# Minibinder variants against VspR

The target was the transcriptional regulator VspR from Gammaproteobacteria.

Target sequence: MRRSMKISAEMYKLLIERTLDGFSVIELRDEFIVIKDSLIDPDEAYKKVYRQILRFIKKGWLNGEGSGRQKRYFQTDTFKALHAEPKSENVDIEIVLNQDYSVLVSERNQYKGELEIVLGEIDEYQSLNIRFPELEPKLITLLDEAKERSACLLGKVNGLTNVLKVLSGQKIVHQKFKTKALLFERT

Starting binder sequence: SRAERRRVIKKQLEKLKDMQEKLGFSEEFQVQVLEAAAEVFEGMSTEEIAGMTADEMYAAAVRQISQ

A model of the two together, with the target as the first chain:
């Protein structure tokens, strides 16, 4: 059975790319601040790296030695083996390097482009129906299929938009529209 | 007049709803499209709204939603 290992982009950079070993929490924090490429509160950074150290200890990837502020953390042989031989058939390493969701943005943009193509088809069939009314019975299936495809594509665009809002920490805002009351006021 | 504008908008939204019902779209999606069409109408004259076909309104509404 193969196991995947999930590592944050920062811990991957520090432990695997930069090979940090035998470090204190403070030393890891200082390196974390350097690679973050942004102004971050040192106390917040400390909490983040300490939580990652504890997670890695629980997974058997780090060992702690010493006590108090002098405690130092070492990569275990298990962890070193996992990232030293990434092509081993006995170990399947799935490194989740980041919380970078740019692929989802790209997919949403692709669906938006496909949607615009289908809407262009609808516009053309509508134009042809005006210019050549005798074609309407022959175009109705093409027009209906295009509308069905547009609904599907819009669903994908909306779904990815909602996921991206959740991932960015935004709440999904359900806007209330007054059109339903207007349309059905006197039913 | 404002009364004429409301009458035209109601008529056009009913045409759009009827078209969507024939296609079997869900009620939730139909409402979303109708709401988007109403937003599109806010930037249009009453005469422009009255001249739109159901297909034109649908395409405009879907573009509005996808922005």
């Amino acid at each position: 059975m193969r196991r995947s290992m999930k590592i944050s982009a920062e811990m991957y950079k520090l432990l695997i790319e930069r090979t940090l070993d035998g470090f204190s929490v403070i030393e890891l924090r200082d390196e974390f601040i350097v690679i973050k490429d942004s102004l971050i509160d040192p106390d917040e950074a400390y909490k983040k790296v300490y939580r990652q150290i504890l997670r890695f200890i629980k997974k058997g990837w780090l060992n702690g030695e010493g006590s108090g502020r002098q405690k130092r953390y070492f990569q275990t042989d298990t962890f070193k083996a996992l990232h030293a031989e990434p092509k081993s058939e006995n170990v399947d390493i799935e490194i989740v390097l980041n919380q970078d969701y740019s692929v989802l943005v790209s997919e949403r943009n692709q669906y938006k482009g496909e949607l615009e193509i289908v809407l262009g088809e609808i516009d053309e069939y509508q134009s042809l129906n005006i210019r050549f009314p005798e074609l309407e019975p022959k175009l109705i299936t093409l027009l209906d299929e295009a509308k069905e495809r547009s609904a599907c594509l819009l669903g994908k665009v909306n779904g990815l938009t909602n996921v991206l809002k959740v991932l960015s920490g935004q709440k999904i805002v359900h806007q209330k529209f007054k059109t339903k009351a207007l349309l059905f006021e006197r039913t | 007049s404002r009364a004429e504008r409301r009458r035209v908008i109601k008529k056009q939204l009913e045409k759009l709803k009827d078209m969507q019902e024939k296609l079997g779209f869900s009620e939730e999606f139909q409402v979303q499209v109708l709401e988007a069409a109403a937003e599109v109408f806010e930037g249009m004259s009453t005469e422009e709204i009255a001249g739109m076909t159901a297909d034109e309104m649908y395409a405009a509404a879907v573009r509005q939603i996808s922005q």

All structures and binding effects described here were predicted computationally, not measured.

## 1. S66D

S66D produced a large predicted loss. In binder helix 4, S66 had made a backbone hydrogen bond to target K112, whereas the aspartate variant could not be placed reliably on the target. A negative charge may have been poorly suited to a site near the target's hydrophobic L115 and acidic E116. The starting sequence remained the working design.

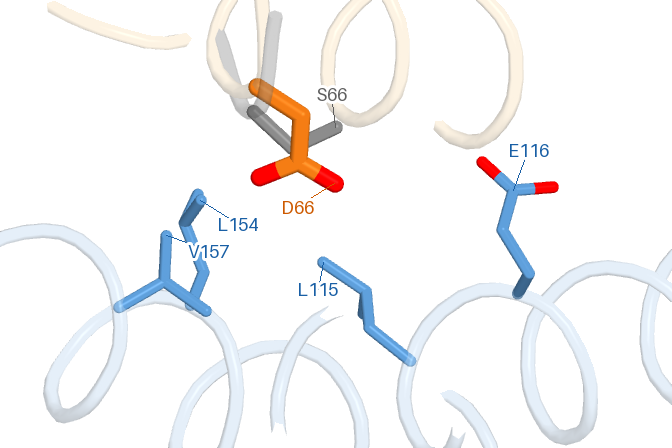
S66D laid onto the earlier design's pose, with the old side chain gray, the new one orange, and target L115, E116, L154 and V157 blue. Throughout, dashed lines are the polar contacts of just the one model drawn; the text follows the consensus of the predictions, so the two can differ.

## 2. S66L

S66L was predicted to strengthen binding and was carried forward. Leucine gave up the backbone hydrogen bond to target K112 and rested against L115, suggesting that nonpolar contact was worth more here. Elsewhere, binder Q32 gained a hydrogen bond to target N158, while binder T53 left target Q126 and binder Y58 lost its hydrogen bond to the target's K147 backbone.

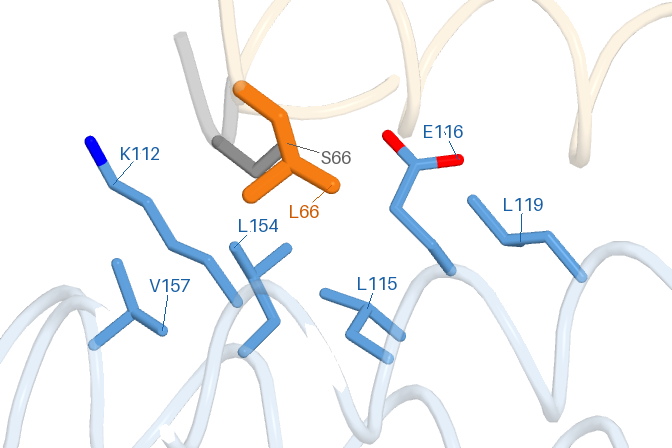
S66L with target K112, L115, E116 and L119.

## 3. Y58R

Computed binding went down sharply with Y58R, and the mutation was dropped. The helix 4 tyrosine had lain against target I122 and K147 while hydrogen bonding to S150. No dependable complex emerged with arginine, whose flexible, charged side chain probably could not replace the ring's packing.

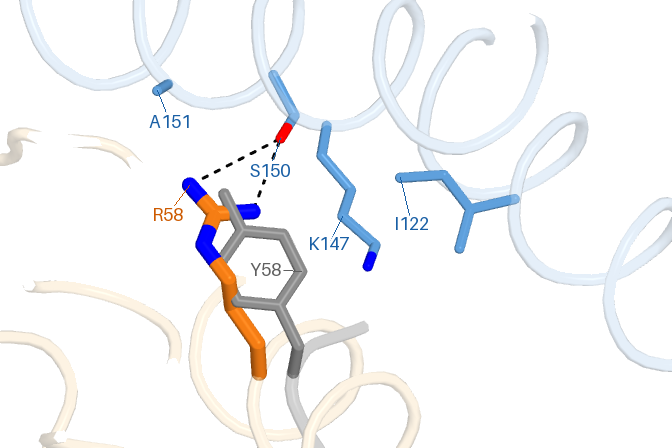
Y58R with target I122, K147, S150 and A151.

## 4. E27Q

E27Q left predicted binding essentially unchanged and was not kept. Neither glutamate nor glutamine at this helix 2 position touched the target consistently, so removing the charge apparently disturbed little.

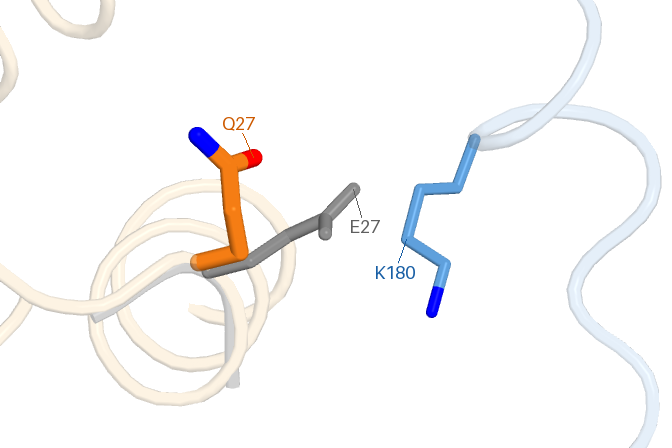
E27Q shown with target K180.

## 5. E35Q/Y58N

The E35Q/Y58N variant greatly underperformed in silico and was discarded. In helix 2, binder E35 had contacted target Q175 and hydrogen bonded to T179, while binder Y58 had engaged target I122, K147 and S150. The variant's binding arrangement was uncertain. Losing the aromatic ring was a plausible cause, given trial 3, but the two mutations were not separated here.

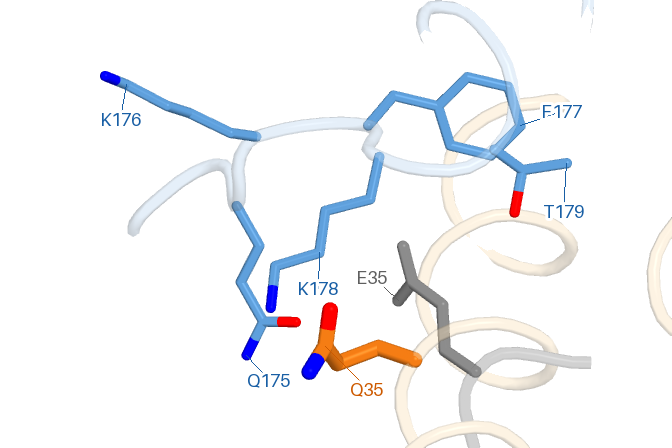
E35Q with the target stretch from Q175 to T179.

## 6. L13I/E28W

L13I/E28W was predicted to bind worse, so the working design stood. Binder L13 in helix 1 had leaned on target L183, and binder E28 in helix 2 had only grazed target K176. Without a trustworthy model of the new complex, the loss could not be assigned to either isoleucine's different branching or tryptophan's bulk.

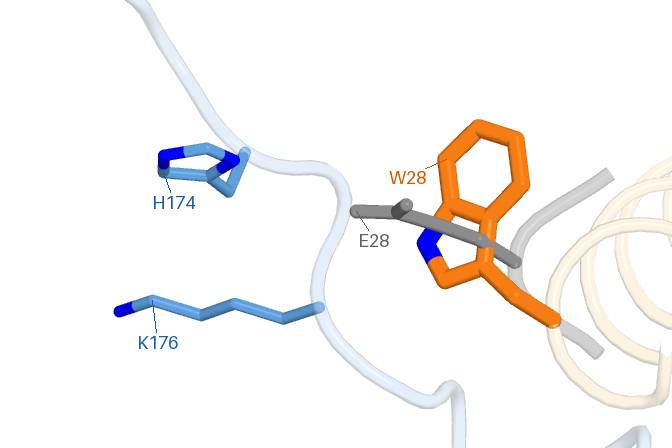
E28W with target H174 and K176.

## 7. F29D

F29D gave a predicted gain and entered the working design. The helix 2 phenylalanine had covered target A151 and L154, whereas aspartate only brushed N158. Binder Y58 also gained packing against target S150. Removing the ring may have let the binder settle differently, although these contacts did not fully explain why giving up hydrophobic packing helped.

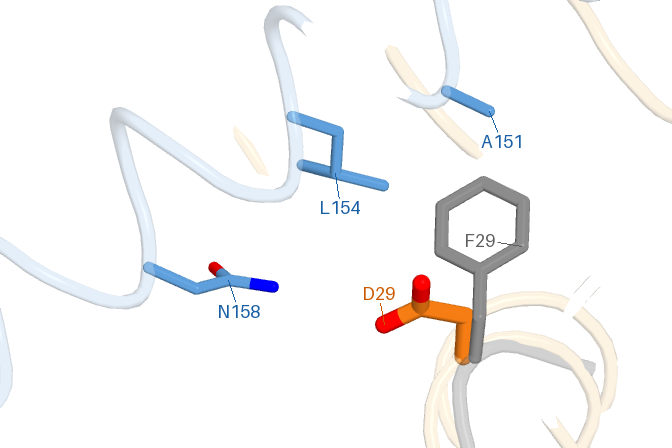
F29D with target A151, L154 and N158.

## 8. L66Y

Computed binding went down with L66Y, and leucine stayed. Binder L66 had contacted target L115 and E116; tyrosine lay against L115 and L119 and hydrogen bonded to E116. Meanwhile, binder Y58 lost its packing against target S150. The larger side chain may have shifted helix 4 at a cost the new hydrogen bond could not repay.

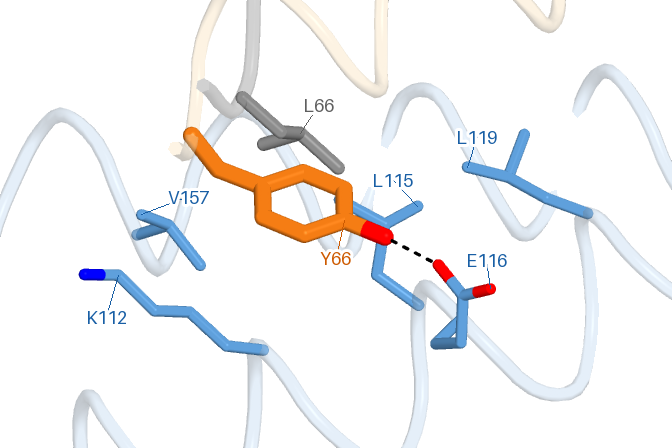
L66Y with target K112, L115, E116 and L119.

## 9. Q32Y

Q32Y was predicted to weaken binding and was set aside. In helix 2, glutamine's hydrogen bond to target N158 gave way to simple packing against the same residue. Binder L34 and E35 picked up contacts with target T179 and Q175, respectively, but these apparently did not make up for the lost pairing of amides.

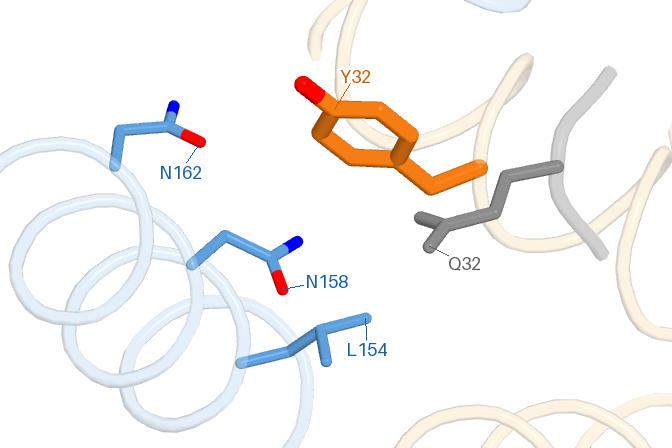
Q32Y with target L154, N158 and N162.

## 10. A59V

A59V outperformed the working design in silico and was adopted. The helix 4 alanine had scarcely reached target L119, I122 and D123, while valine nestled against L119 and I122. Its additional methyl groups likely filled spare room on this hydrophobic patch.

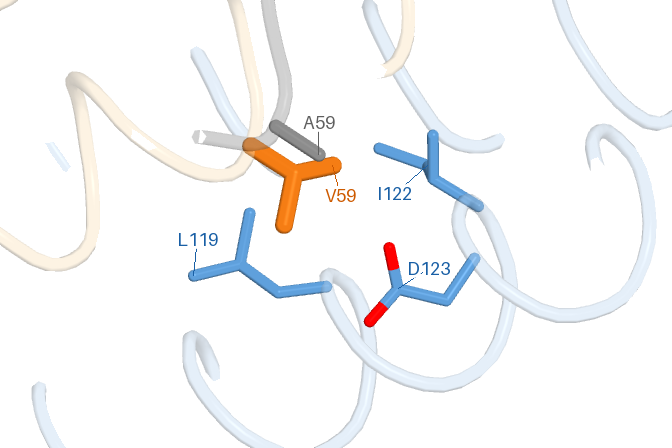
A59V with target L119, I122 and D123.

## 11. V59R

A large predicted loss followed V59R, so valine was retained. In place of a complex with binder V59 seated on target L119 and I122, there was no convincing arrangement. A long, charged side chain was probably hard to accommodate where a compact, nonpolar one had fitted, even with target D123 nearby.

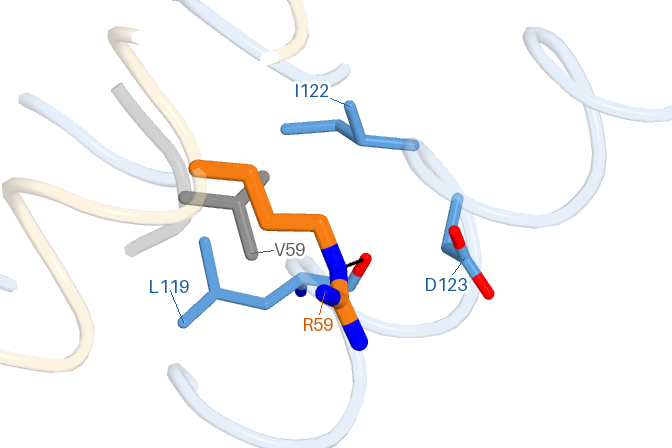
V59R with target L119, I122 and D123.

## 12. E56T

E56T made no appreciable difference to computed binding and was not carried forward. The helix 4 glutamate had rested against target Q126, and threonine hydrogen bonded to it instead. The two ways of meeting this polar residue appeared about equally useful.

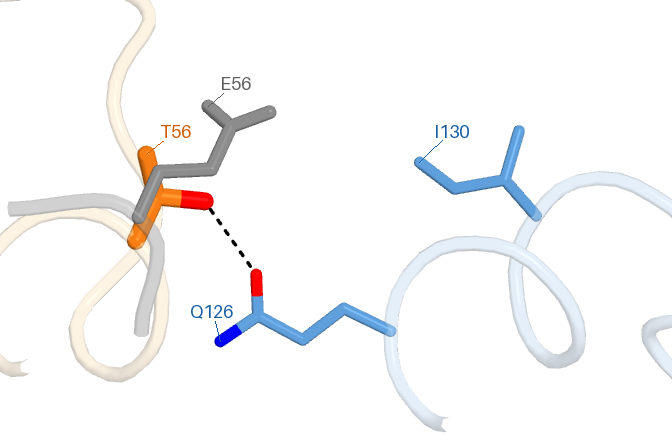
E56T with target Q126 and I130.

## 13. Y58R

Y58R, now in a working design that also carried F29D and A59V, was predicted to bind worse and was again dropped. This time arginine could be placed, and it preserved the hydrogen bond to target S150 but lost tyrosine's packing against I122 and S150. That supported the inference that the ring mattered beyond its hydroxyl group.

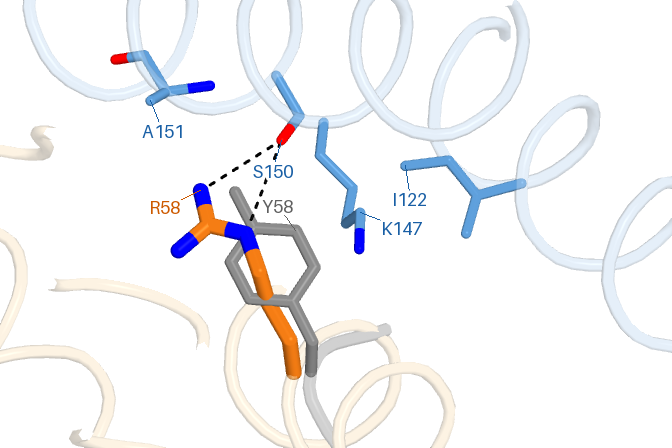
Y58R beside target I122, K147, S150 and A151.

## 14. F25M/E56Q

Computed binding went up substantially with F25M/E56Q, and both mutations were kept. In a binder loop, F25 had touched target K147 and A151, of which methionine retained only A151. Binder E56 had contacted target Q126, whereas glutamine merely skimmed I130.

Elsewhere, binder L23 exchanged target D144 for E148, binder D29 hydrogen bonded to target N158, and binder Y58 hydrogen bonded to the target's A151 backbone. Binder I65 lost contact with target L154. The benefit may have come from this wider adjustment of the interface, and neither mutation could be credited alone.

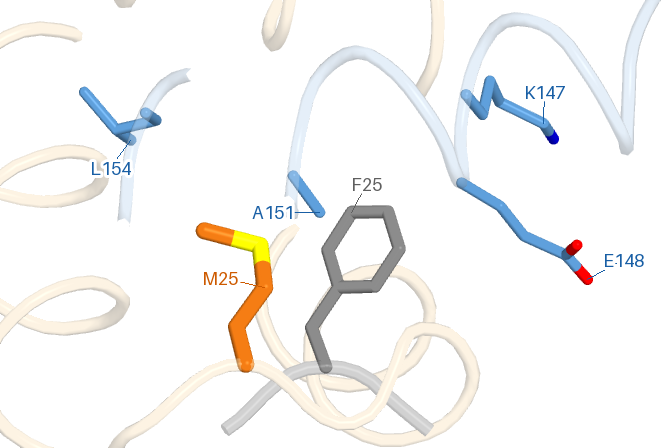
F25M with target K147, E148, A151 and L154.

## 15. E35A

Predicted binding held about level with E35A, leaving the working design as it was. By this stage binder E35 had no persistent target contact, and alanine made none either. The glutamate's earlier contacts with target Q175 and T179 had not been lasting features of the interface.

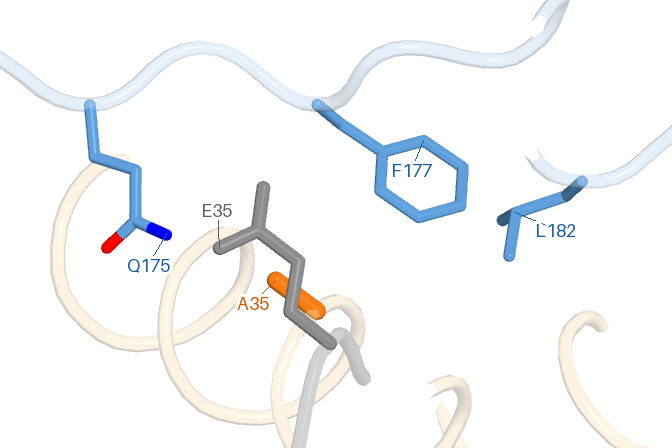
E35A with target Q175, F177 and L182.

## 16. V31F

V31F was roughly neutral in silico and was not adopted. The helix 2 valine had made only glancing contact with target Q175, while phenylalanine lay against F177, K180, L183 and F184. Binder R6 and K10 also reached target L182, and R6 formed a salt bridge with target E185. The contacts did not explain the lack of a gain, though this end of the target may have been too mobile to reward them.

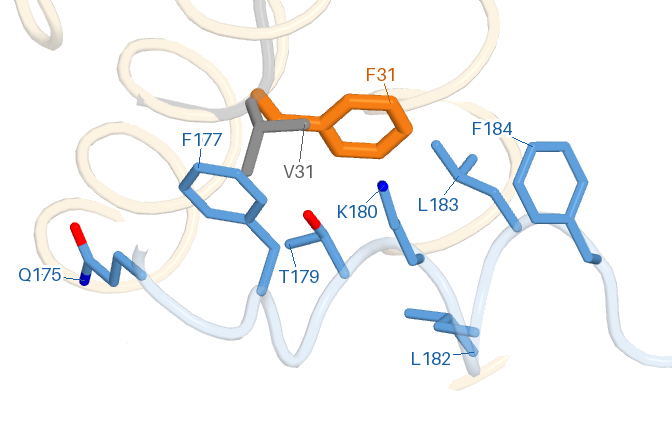
V31F with target Q175, F177, K180, L183 and F184.

## The final design and what VspR wants from a binder

The best design overall carried F25M/F29D/E56Q/A59V/S66L. It was predicted to bind far better than the start, with a confidently modelled interface.

Final binder sequence: SRAERRRVIKKQLEKLKDMQEKLGMSEEDQVQVLEAAAEVFEGMSTEEIAGMTADQMYVAAVRQILQ

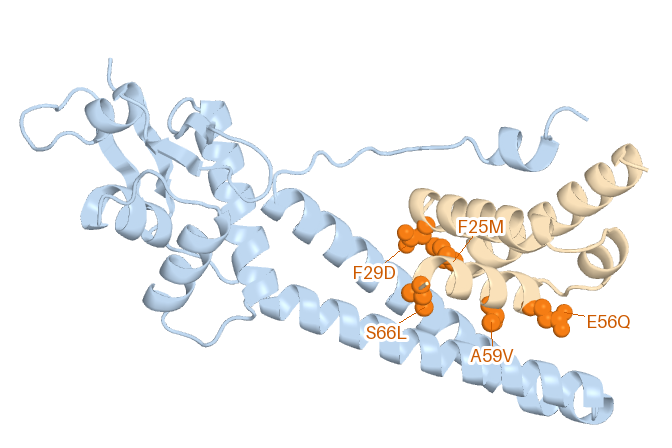
The whole final complex, with the target pale blue, the binder pale orange and the side chains that differ from the start as orange spheres.

The predictions favored a nonpolar face on binder helix 4, with V59, V62 and L66 covering the target patch of L115, L119 and I122. Moderately sized aliphatic side chains did best at binder positions 59 and 66. At position 58 they favored tyrosine, which combined ring packing with hydrogen bonds to target S150 and the A151 backbone. Salt bridges from binder D55 to target K147 and from binder R63 to target D123 accompanied this core, although neither binder position was varied.

Outside helix 4, binder M19, L23 and M25 supplied hydrophobic contact around target K147, E148 and A151. Polar side chains able to hydrogen bond to target N158 were preferred at binder positions 29 and 32, where aspartate and glutamine outperformed aromatic residues in silico.

The predictions argued against replacing binder Y58, placing arginine at 59, or putting aspartate or tyrosine at 66. Extra contacts with the target's C-terminal stretch brought no evident benefit, so the favored approach was a close fit to its helical surface.